The target is a radical SAM-linked protein from Veillonellaceae, possibly a single domain of it.

Target sequence: MKRLFLSITKGEELRFLGHLDFLRTMERAVMRSEIPVAFSEGFNPHMKLSLDSALGVGVTADPLYLEIKLEEDMSTEEVRKRLSRQLPRGITIHSIVEAEKNWPKFVAVFNEDAYEMEGPVKEGAGEKDFAEARAALEEFNHLSSFLYKRVTPKKVREMDVKPMILEPMKVTFTKDRAYLTFSLIRSNTGTVQPKDIWKMLAESFHMPWTEGEFICSRTGTYRRLDGKRLTLSDQGVFQGLLKGQ

Starting minibinder: NEFVDKSLEAIEDKIDDIDIDDEDSLFGQLETFLEYFKEEYAKYQGNDDASIDDLEDVFDFLHDKLLDKLSENEDEFDVSSSMISFANKIDDYV

Predicted starting complex, target first:
């Protein structure tokens, strides 16, 4: 059985497609492509196609990683050709790599996601408000810790968000829109979501925007190792992760 | 094969009972799955009924089901982080 690691896009045309609908779209494209995808056994066969993450409605990603398992040999060039013909606008294939036997599980490789969020500024906001917002973000960037309360109907959770944010955040403005960039850790101790960052900055740092009024793009997914960002195509991306080492 | 069938059935039977609102409880529940798969894998390994590829398929199925469950509840933590620890523990069994 062959393991293929794919780097694809969930693009703007599909921004408002939820995780399950996106997964169905991929599965249907794979079926139409007639590549020899493997299925689980039993009464309810499961296609052996796994996304690296679930993307909510309103979130794009470039890249989005996934794994496909094949029952039969087929070259990565032929897989790309057949699958690309069946993909809708908004899904493109950047690369396909055949995994070696000793490669780690795909989910265990990447530990950083980079984001861009964009939303309307509050009515009446002007350059004074933008200058104040930039100064407030700079103050946040210099904090050593900041406790954020996530309140849900089920639970209140308090988290220090500073260790989860891997790069200083940046904000820019046009006359009517804000643009925020940052990176979040993927860790086994939990993390915040992009929506939490947007909300926190509105509520606690007086950013001139409304909670929940944004669109989100995941602009990168990396392994951060020794201060460097590595992608699937970078040499050493699996350092210390290969089985039998 | 029978290892995969039983393992997927166990996941399907219990996935709705997983409490993804509590990271400590989620880790404990994943440990319980890991112990179950370890025991089942050992039963079938010697008869050509289970391979390391089969164990990885069970891992992938569990991960996929957790992503589906997370996508239904936008206030949940990132289960991918929990699965990093899980993937490392599977390597110890092989």

All structures and binding effects here are computed, not measured, and may be mistaken.

Problem: Taking the starting binder as the reference, or best design so far, explain whether its D64E/S71K variant gains or loses predicted affinity.

Solution: It loses much of its predicted affinity. In the reference, binder D64 on helix 3 hydrogen-bonds to target H46 and S50, while S71 on the same helix rests against target H19. The variant cannot be placed reliably on the target. Longer side chains may not fit here, but either mutation could be responsible.

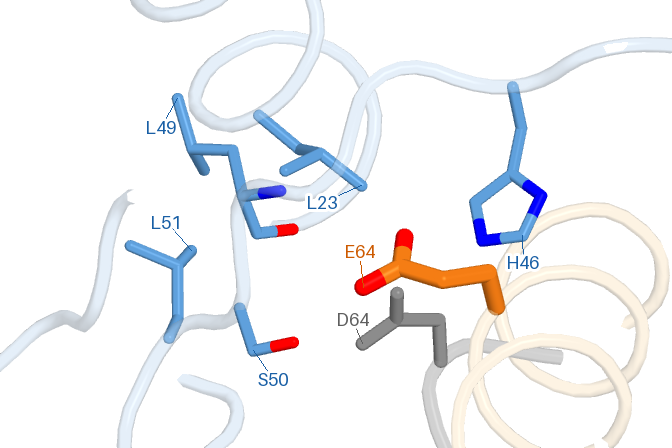
D64E, with the old side chain gray, the new one orange, and target residues including H46 and S50 blue. Here and below, any dashes link polar atoms that lie close in one sampled model; the description keeps to bonds found in a majority of the models.

Problem: Indicate whether D57W/D64Y/E74F raises, lowers, or preserves predicted binding.

Solution: It lowers predicted binding sharply. Aromatic rings replace binder D57, which forms salt bridges with target K48 and K69; the hydrogen-bonding D64; and loop residue E74, whose backbone bonds to target K195. No dependable complex emerges, plausibly because bulky neutral groups suit this lysine-rich surface poorly.

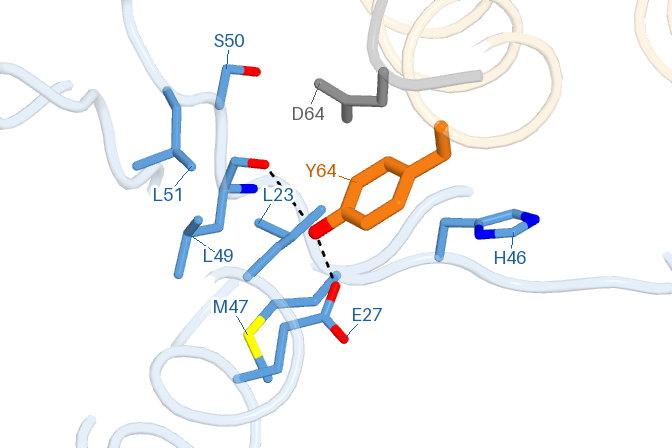
D64Y beside target H46, L49 and S50.

Problem: Up, down, or flat: where does predicted binding go after S71A/A87Y/N88E?

Solution: Up, and this variant becomes the reference. On binder helix 4, A87 only grazes target K105, whereas Y87 lies against K105, V107 and A108. Binder E88 adds a hydrogen bond to target N188, and A71 keeps the contact with target H19. Broader contact along helix 4 probably helps, even though binder H63 leaves target V107.

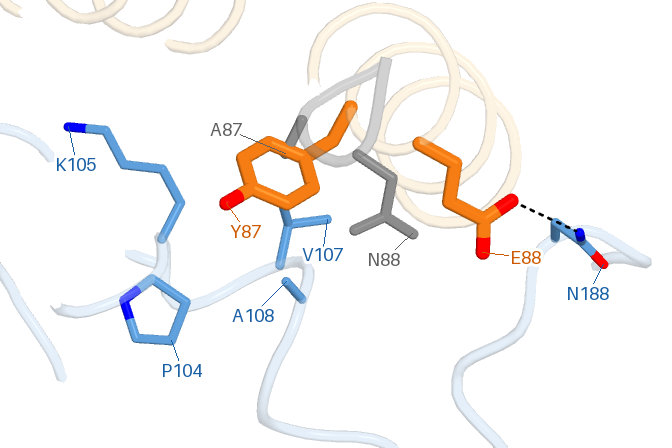
A87Y/N88E with target K105, V107, A108 and N188.

Problem: Is predicted binding impaired by L67A/E76L?

Solution: Yes, it is predicted to be severely impaired. In the reference, binder L67 on helix 3 nestles against target H19, S53 and A54, and binder loop residue E76 pairs with target K195. The mutations remove hydrophobic bulk from one site and charge from the other. Either loss could explain why no convincing bound arrangement remains.

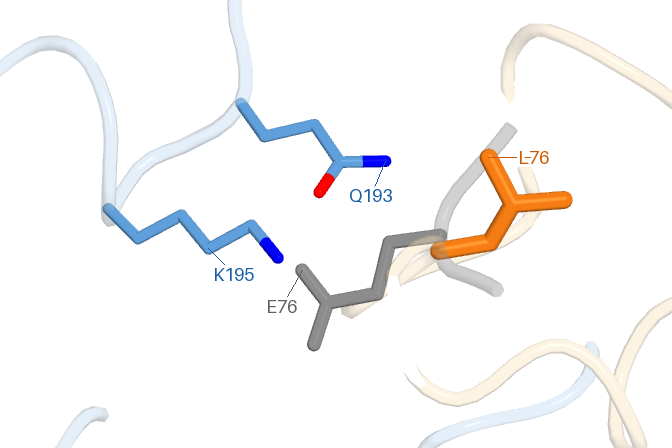
E76L near target Q193 and K195.

Problem: Relative to the reference, would H63Y be expected to raise or lower binding?

Solution: Raise it, most likely, and by a lot, so H63Y is carried forward. Histidine at this helix 3 position only skims target L51 and D52, while tyrosine reaches target V107. Its larger ring probably covers that hydrophobic side chain better. Elsewhere, binder E76 gains a hydrogen bond to target T152.

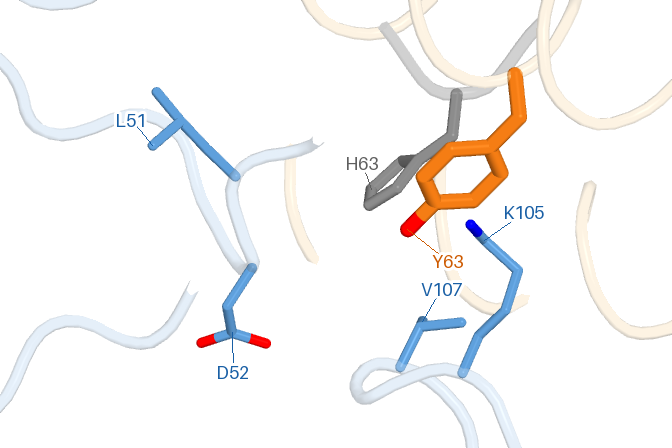
H63Y among target L51, D52, K105 and V107.

Problem: Explain whether the Y87A/E88N variant gains or loses predicted affinity compared with the reference.

Solution: It loses predicted affinity. Restoring the original helix 4 residues leaves only faint contact with target K105, V107 and A108 and removes the hydrogen bond to target N188. This supports the value of binder Y87 and E88 as a pair, without separating their contributions.

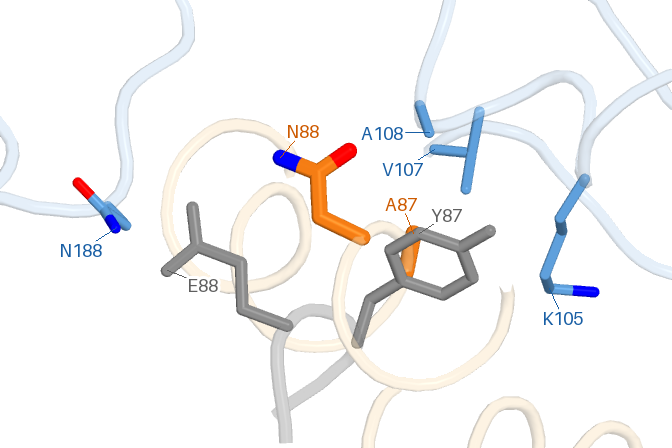
Y87A/E88N with target K105, V107, A108 and N188.

Problem: Indicate whether V4A/S85L/Y87K raises, lowers, or preserves predicted binding.

Solution: It lowers predicted binding greatly. Binder positions 4 and 85 have little contact before or after. Binder K87 still meets target V107 but lacks the tyrosine's packing against K105 and A108. Trading a ring for a positive charge near a target lysine is the likeliest cause, though this round does not isolate it.

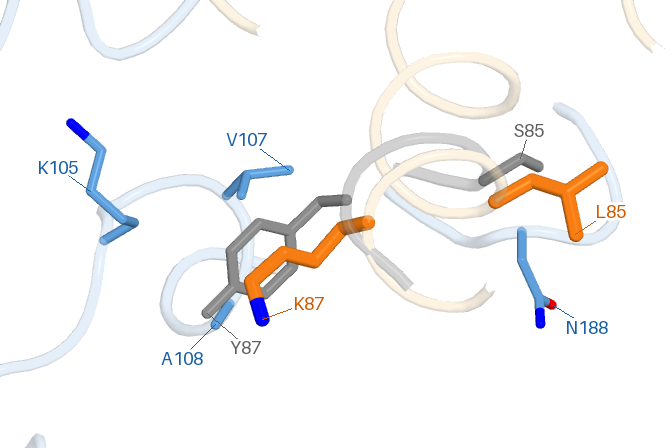
S85L/Y87K near target K105, V107, A108 and N188.

Problem: Is predicted binding up, down, or flat after D64T/S81Q?

Solution: Down. Binder T64 loses the aspartate's hydrogen bond to target S50. On binder helix 4, Q81 spreads over target N188, T189 and G190 but gives up the serine's bond to the G190 backbone. The added packing apparently fails to repay the lost polar contacts.

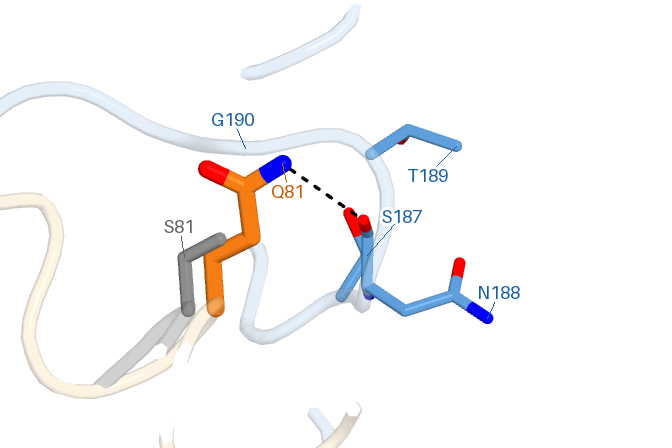
S81Q beside target S187, N188, T189 and G190.

Problem: Is predicted binding impaired by L8N/F61Y?

Solution: Not at all; it is predicted to be enhanced, and both mutations join the reference. Binder Y61 on helix 3 leans on target H46 as phenylalanine does, and position 8 on helix 1 remains marginal. Elsewhere, binder E23 gains a salt bridge to target R157, and binder D5 no longer sits close to the like-charged target E41. These shifts may help, but the mutated residues' own contacts do not explain the gain.

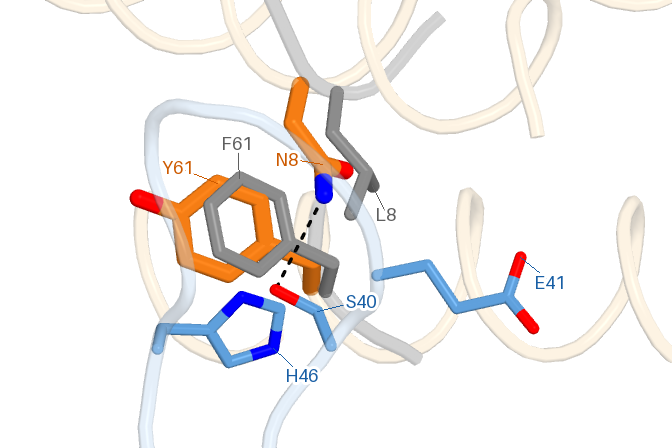
L8N/F61Y with target S40, E41 and H46.

Problem: Relative to the reference, would Y61W/E72A be expected to raise or lower binding?

Solution: Lower it, most likely. Binder W61 still contacts target H46, but A72, farther along helix 3, loses the glutamate's packing against target L20. Uncovering that leucine or accommodating the bulkier tryptophan could each carry a cost.

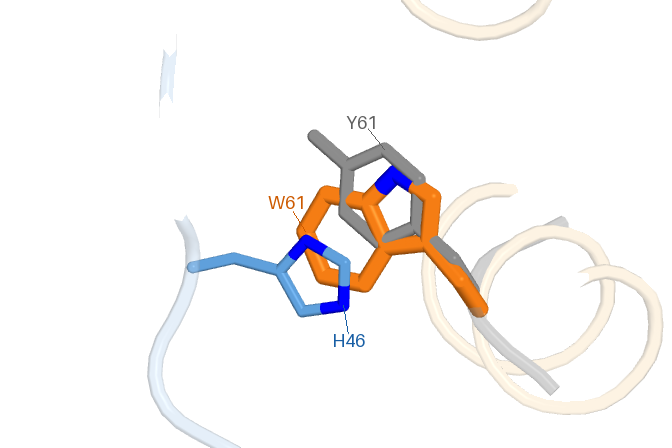
Y61W beside target H46.

Problem: Explain whether the E23L/M83F variant gains or loses predicted affinity compared with the reference.

Solution: Its predicted affinity falls steeply. Binder E23 on helix 2 forms salt bridges with target K155 and R157, which leucine cannot make. On binder helix 4, F83 now presses against target V107, while binder Y63 loses that contact. Both lost charge pairing and competition for the valine are plausible causes.

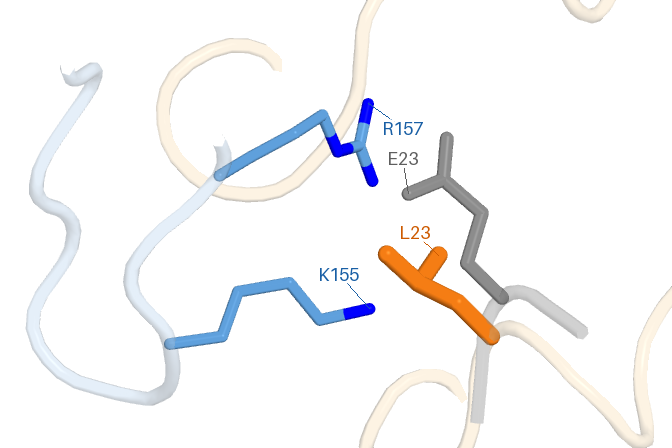
E23L near target K155 and R157.

Problem: Indicate whether N1Y/E23R/Y61A raises, lowers, or preserves predicted binding.

Solution: It lowers predicted binding drastically, leaving no trustworthy model of the complex. Judging from the reference, binder R23 would face the positive target K155 and R157, and binder A61 would lack the ring that meets target H46. Binder N1 bonds to target E41 through its backbone, so that mutation is harder to interpret.

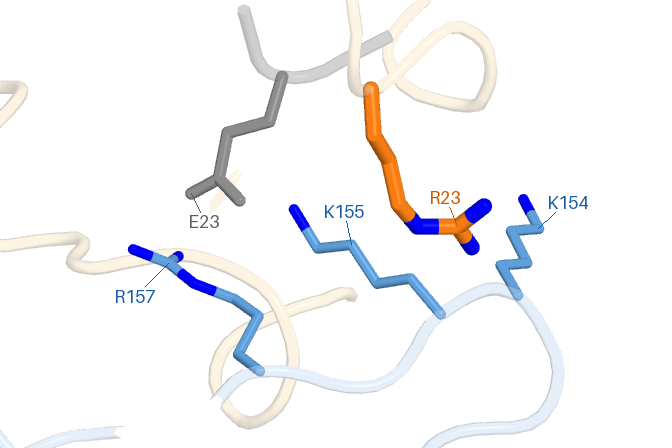
E23R, overlaid on the reference's pose, near target K154, K155 and R157.

Problem: Up, down, or flat: how does predicted binding respond to E9L/S80R?

Solution: Far down. Binder position 9 hardly reaches target N44 either way. On helix 4, serine 80 merely brushes target R186, whereas arginine forms a salt bridge with target D113 but also lies close to target R186 and R218. Repulsion from these arginines may outweigh the new pairing, and binder E76 also loses its bond to target T152.

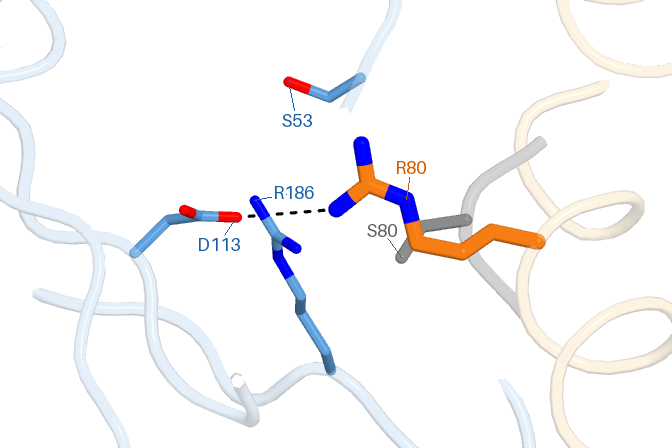
S80R among target S53, D113 and R186.

Problem: Is predicted binding impaired by E23M/D78N?

Solution: Yes, the predicted impairment is large. Binder M23 makes no lasting contact, forfeiting the salt bridges to target K155 and R157. Binder loop position 78 trades packing against target T191 for a hydrogen bond to its backbone. Each mutation removes a negative charge, which probably weakens attraction to this basic region.

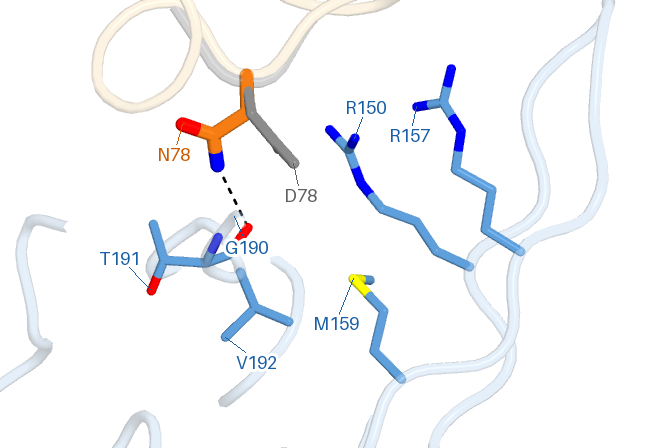
D78N near target R150, R157, G190 and T191.

Problem: Relative to the reference, would D68V be expected to raise or lower binding?

Solution: Lower it, most likely. Binder D68 on helix 3 hydrogen-bonds to target H19 and sits against target L20. Valine keeps the leucine contact but has no polar group for the histidine. With only one mutation in this round, that hydrogen bond is a reasonable explanation, although binder E72 also slips away from target L20.

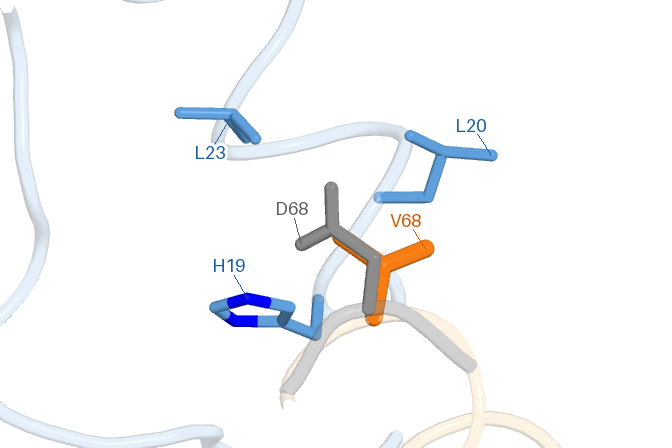
D68V with target H19, L20 and L23.

Problem: Explain whether the S85K variant gains or loses predicted affinity compared with the reference.

Solution: Neither; predicted affinity is roughly conserved, and the reference stays. The longer lysine on helix 4 settles against target N188, which serine scarcely reaches. Meanwhile, binder E23 loses its salt bridges to target K155 and R157. Gains and losses may cancel, or those particular bridges may matter less than keeping a negative charge nearby.

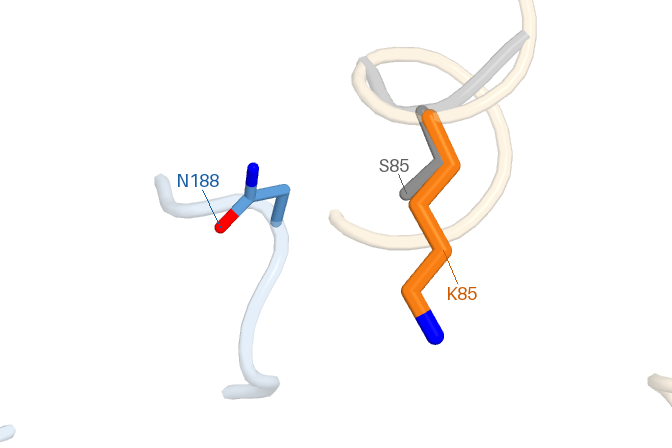
S85K beside target N188.

Problem: Indicate whether L67K/E74Y raises, lowers, or preserves predicted binding.

Solution: It lowers predicted binding. Binder K67 retains contact with target A54 and bonds to the backbone of target L51, but lacks the leucine's packing against target H19. Binder Y74 loses the loop's backbone hydrogen bond to target Q193. A charge may be unwelcome where leucine sits, though either mutation could account for the decline.

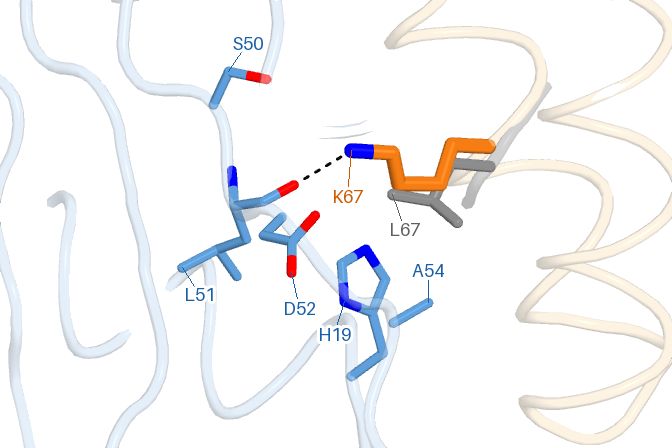
L67K among target H19, L51 and A54.

The best design overall carries L8N/F61Y/H63Y/S71A/A87Y/N88E and is predicted to bind far better than the starting binder, with a confidently modelled interface.

Final sequence: NEFVDKSNEAIEDKIDDIDIDDEDSLFGQLETFLEYFKEEYAKYQGNDDASIDDLEDVFDYLYDKLLDKLAENEDEFDVSSSMISFYEKIDDYV

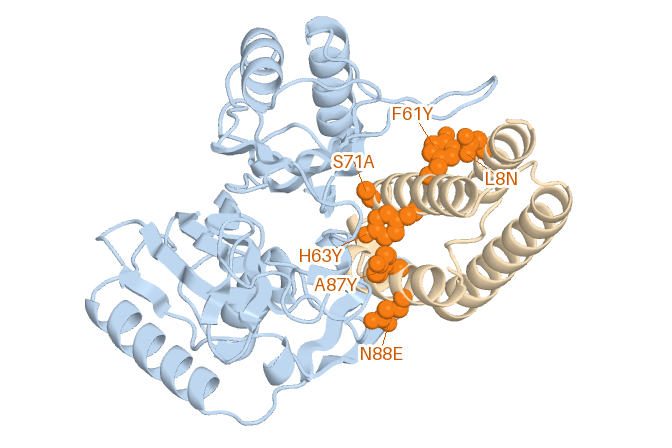
The final complex, with the target pale blue, the binder pale orange, and side chains that differ from the start as orange spheres.

The predictions favor a binder that engages this target mainly through helices 3 and 4. Tyrosines at binder positions 63 and 87 cover the patch around target V107; Y63 has the clearest individual support, while Y87 is supported together with E88, which bonds to target N188. Along helix 3, the preferred set is tyrosine at 61 against target H46, leucine at 67 against target H19 and A54, and aspartates at 64 and 68 for hydrogen bonds to target S50 and H19. Around this core, the predictions favor acidic binder residues, such as E23, D57 and E76, near the target's lysines and arginines.

They disfavor removing those acids, replacing D68 with a nonpolar valine, crowding Y63 from position 83, and placing positive charges at binder positions 23, 67, 71, 80 or 87, although lysine is tolerated at 85. Most of these cautions come from combined mutations, so they are less certain than the preferences for Y63 and D68.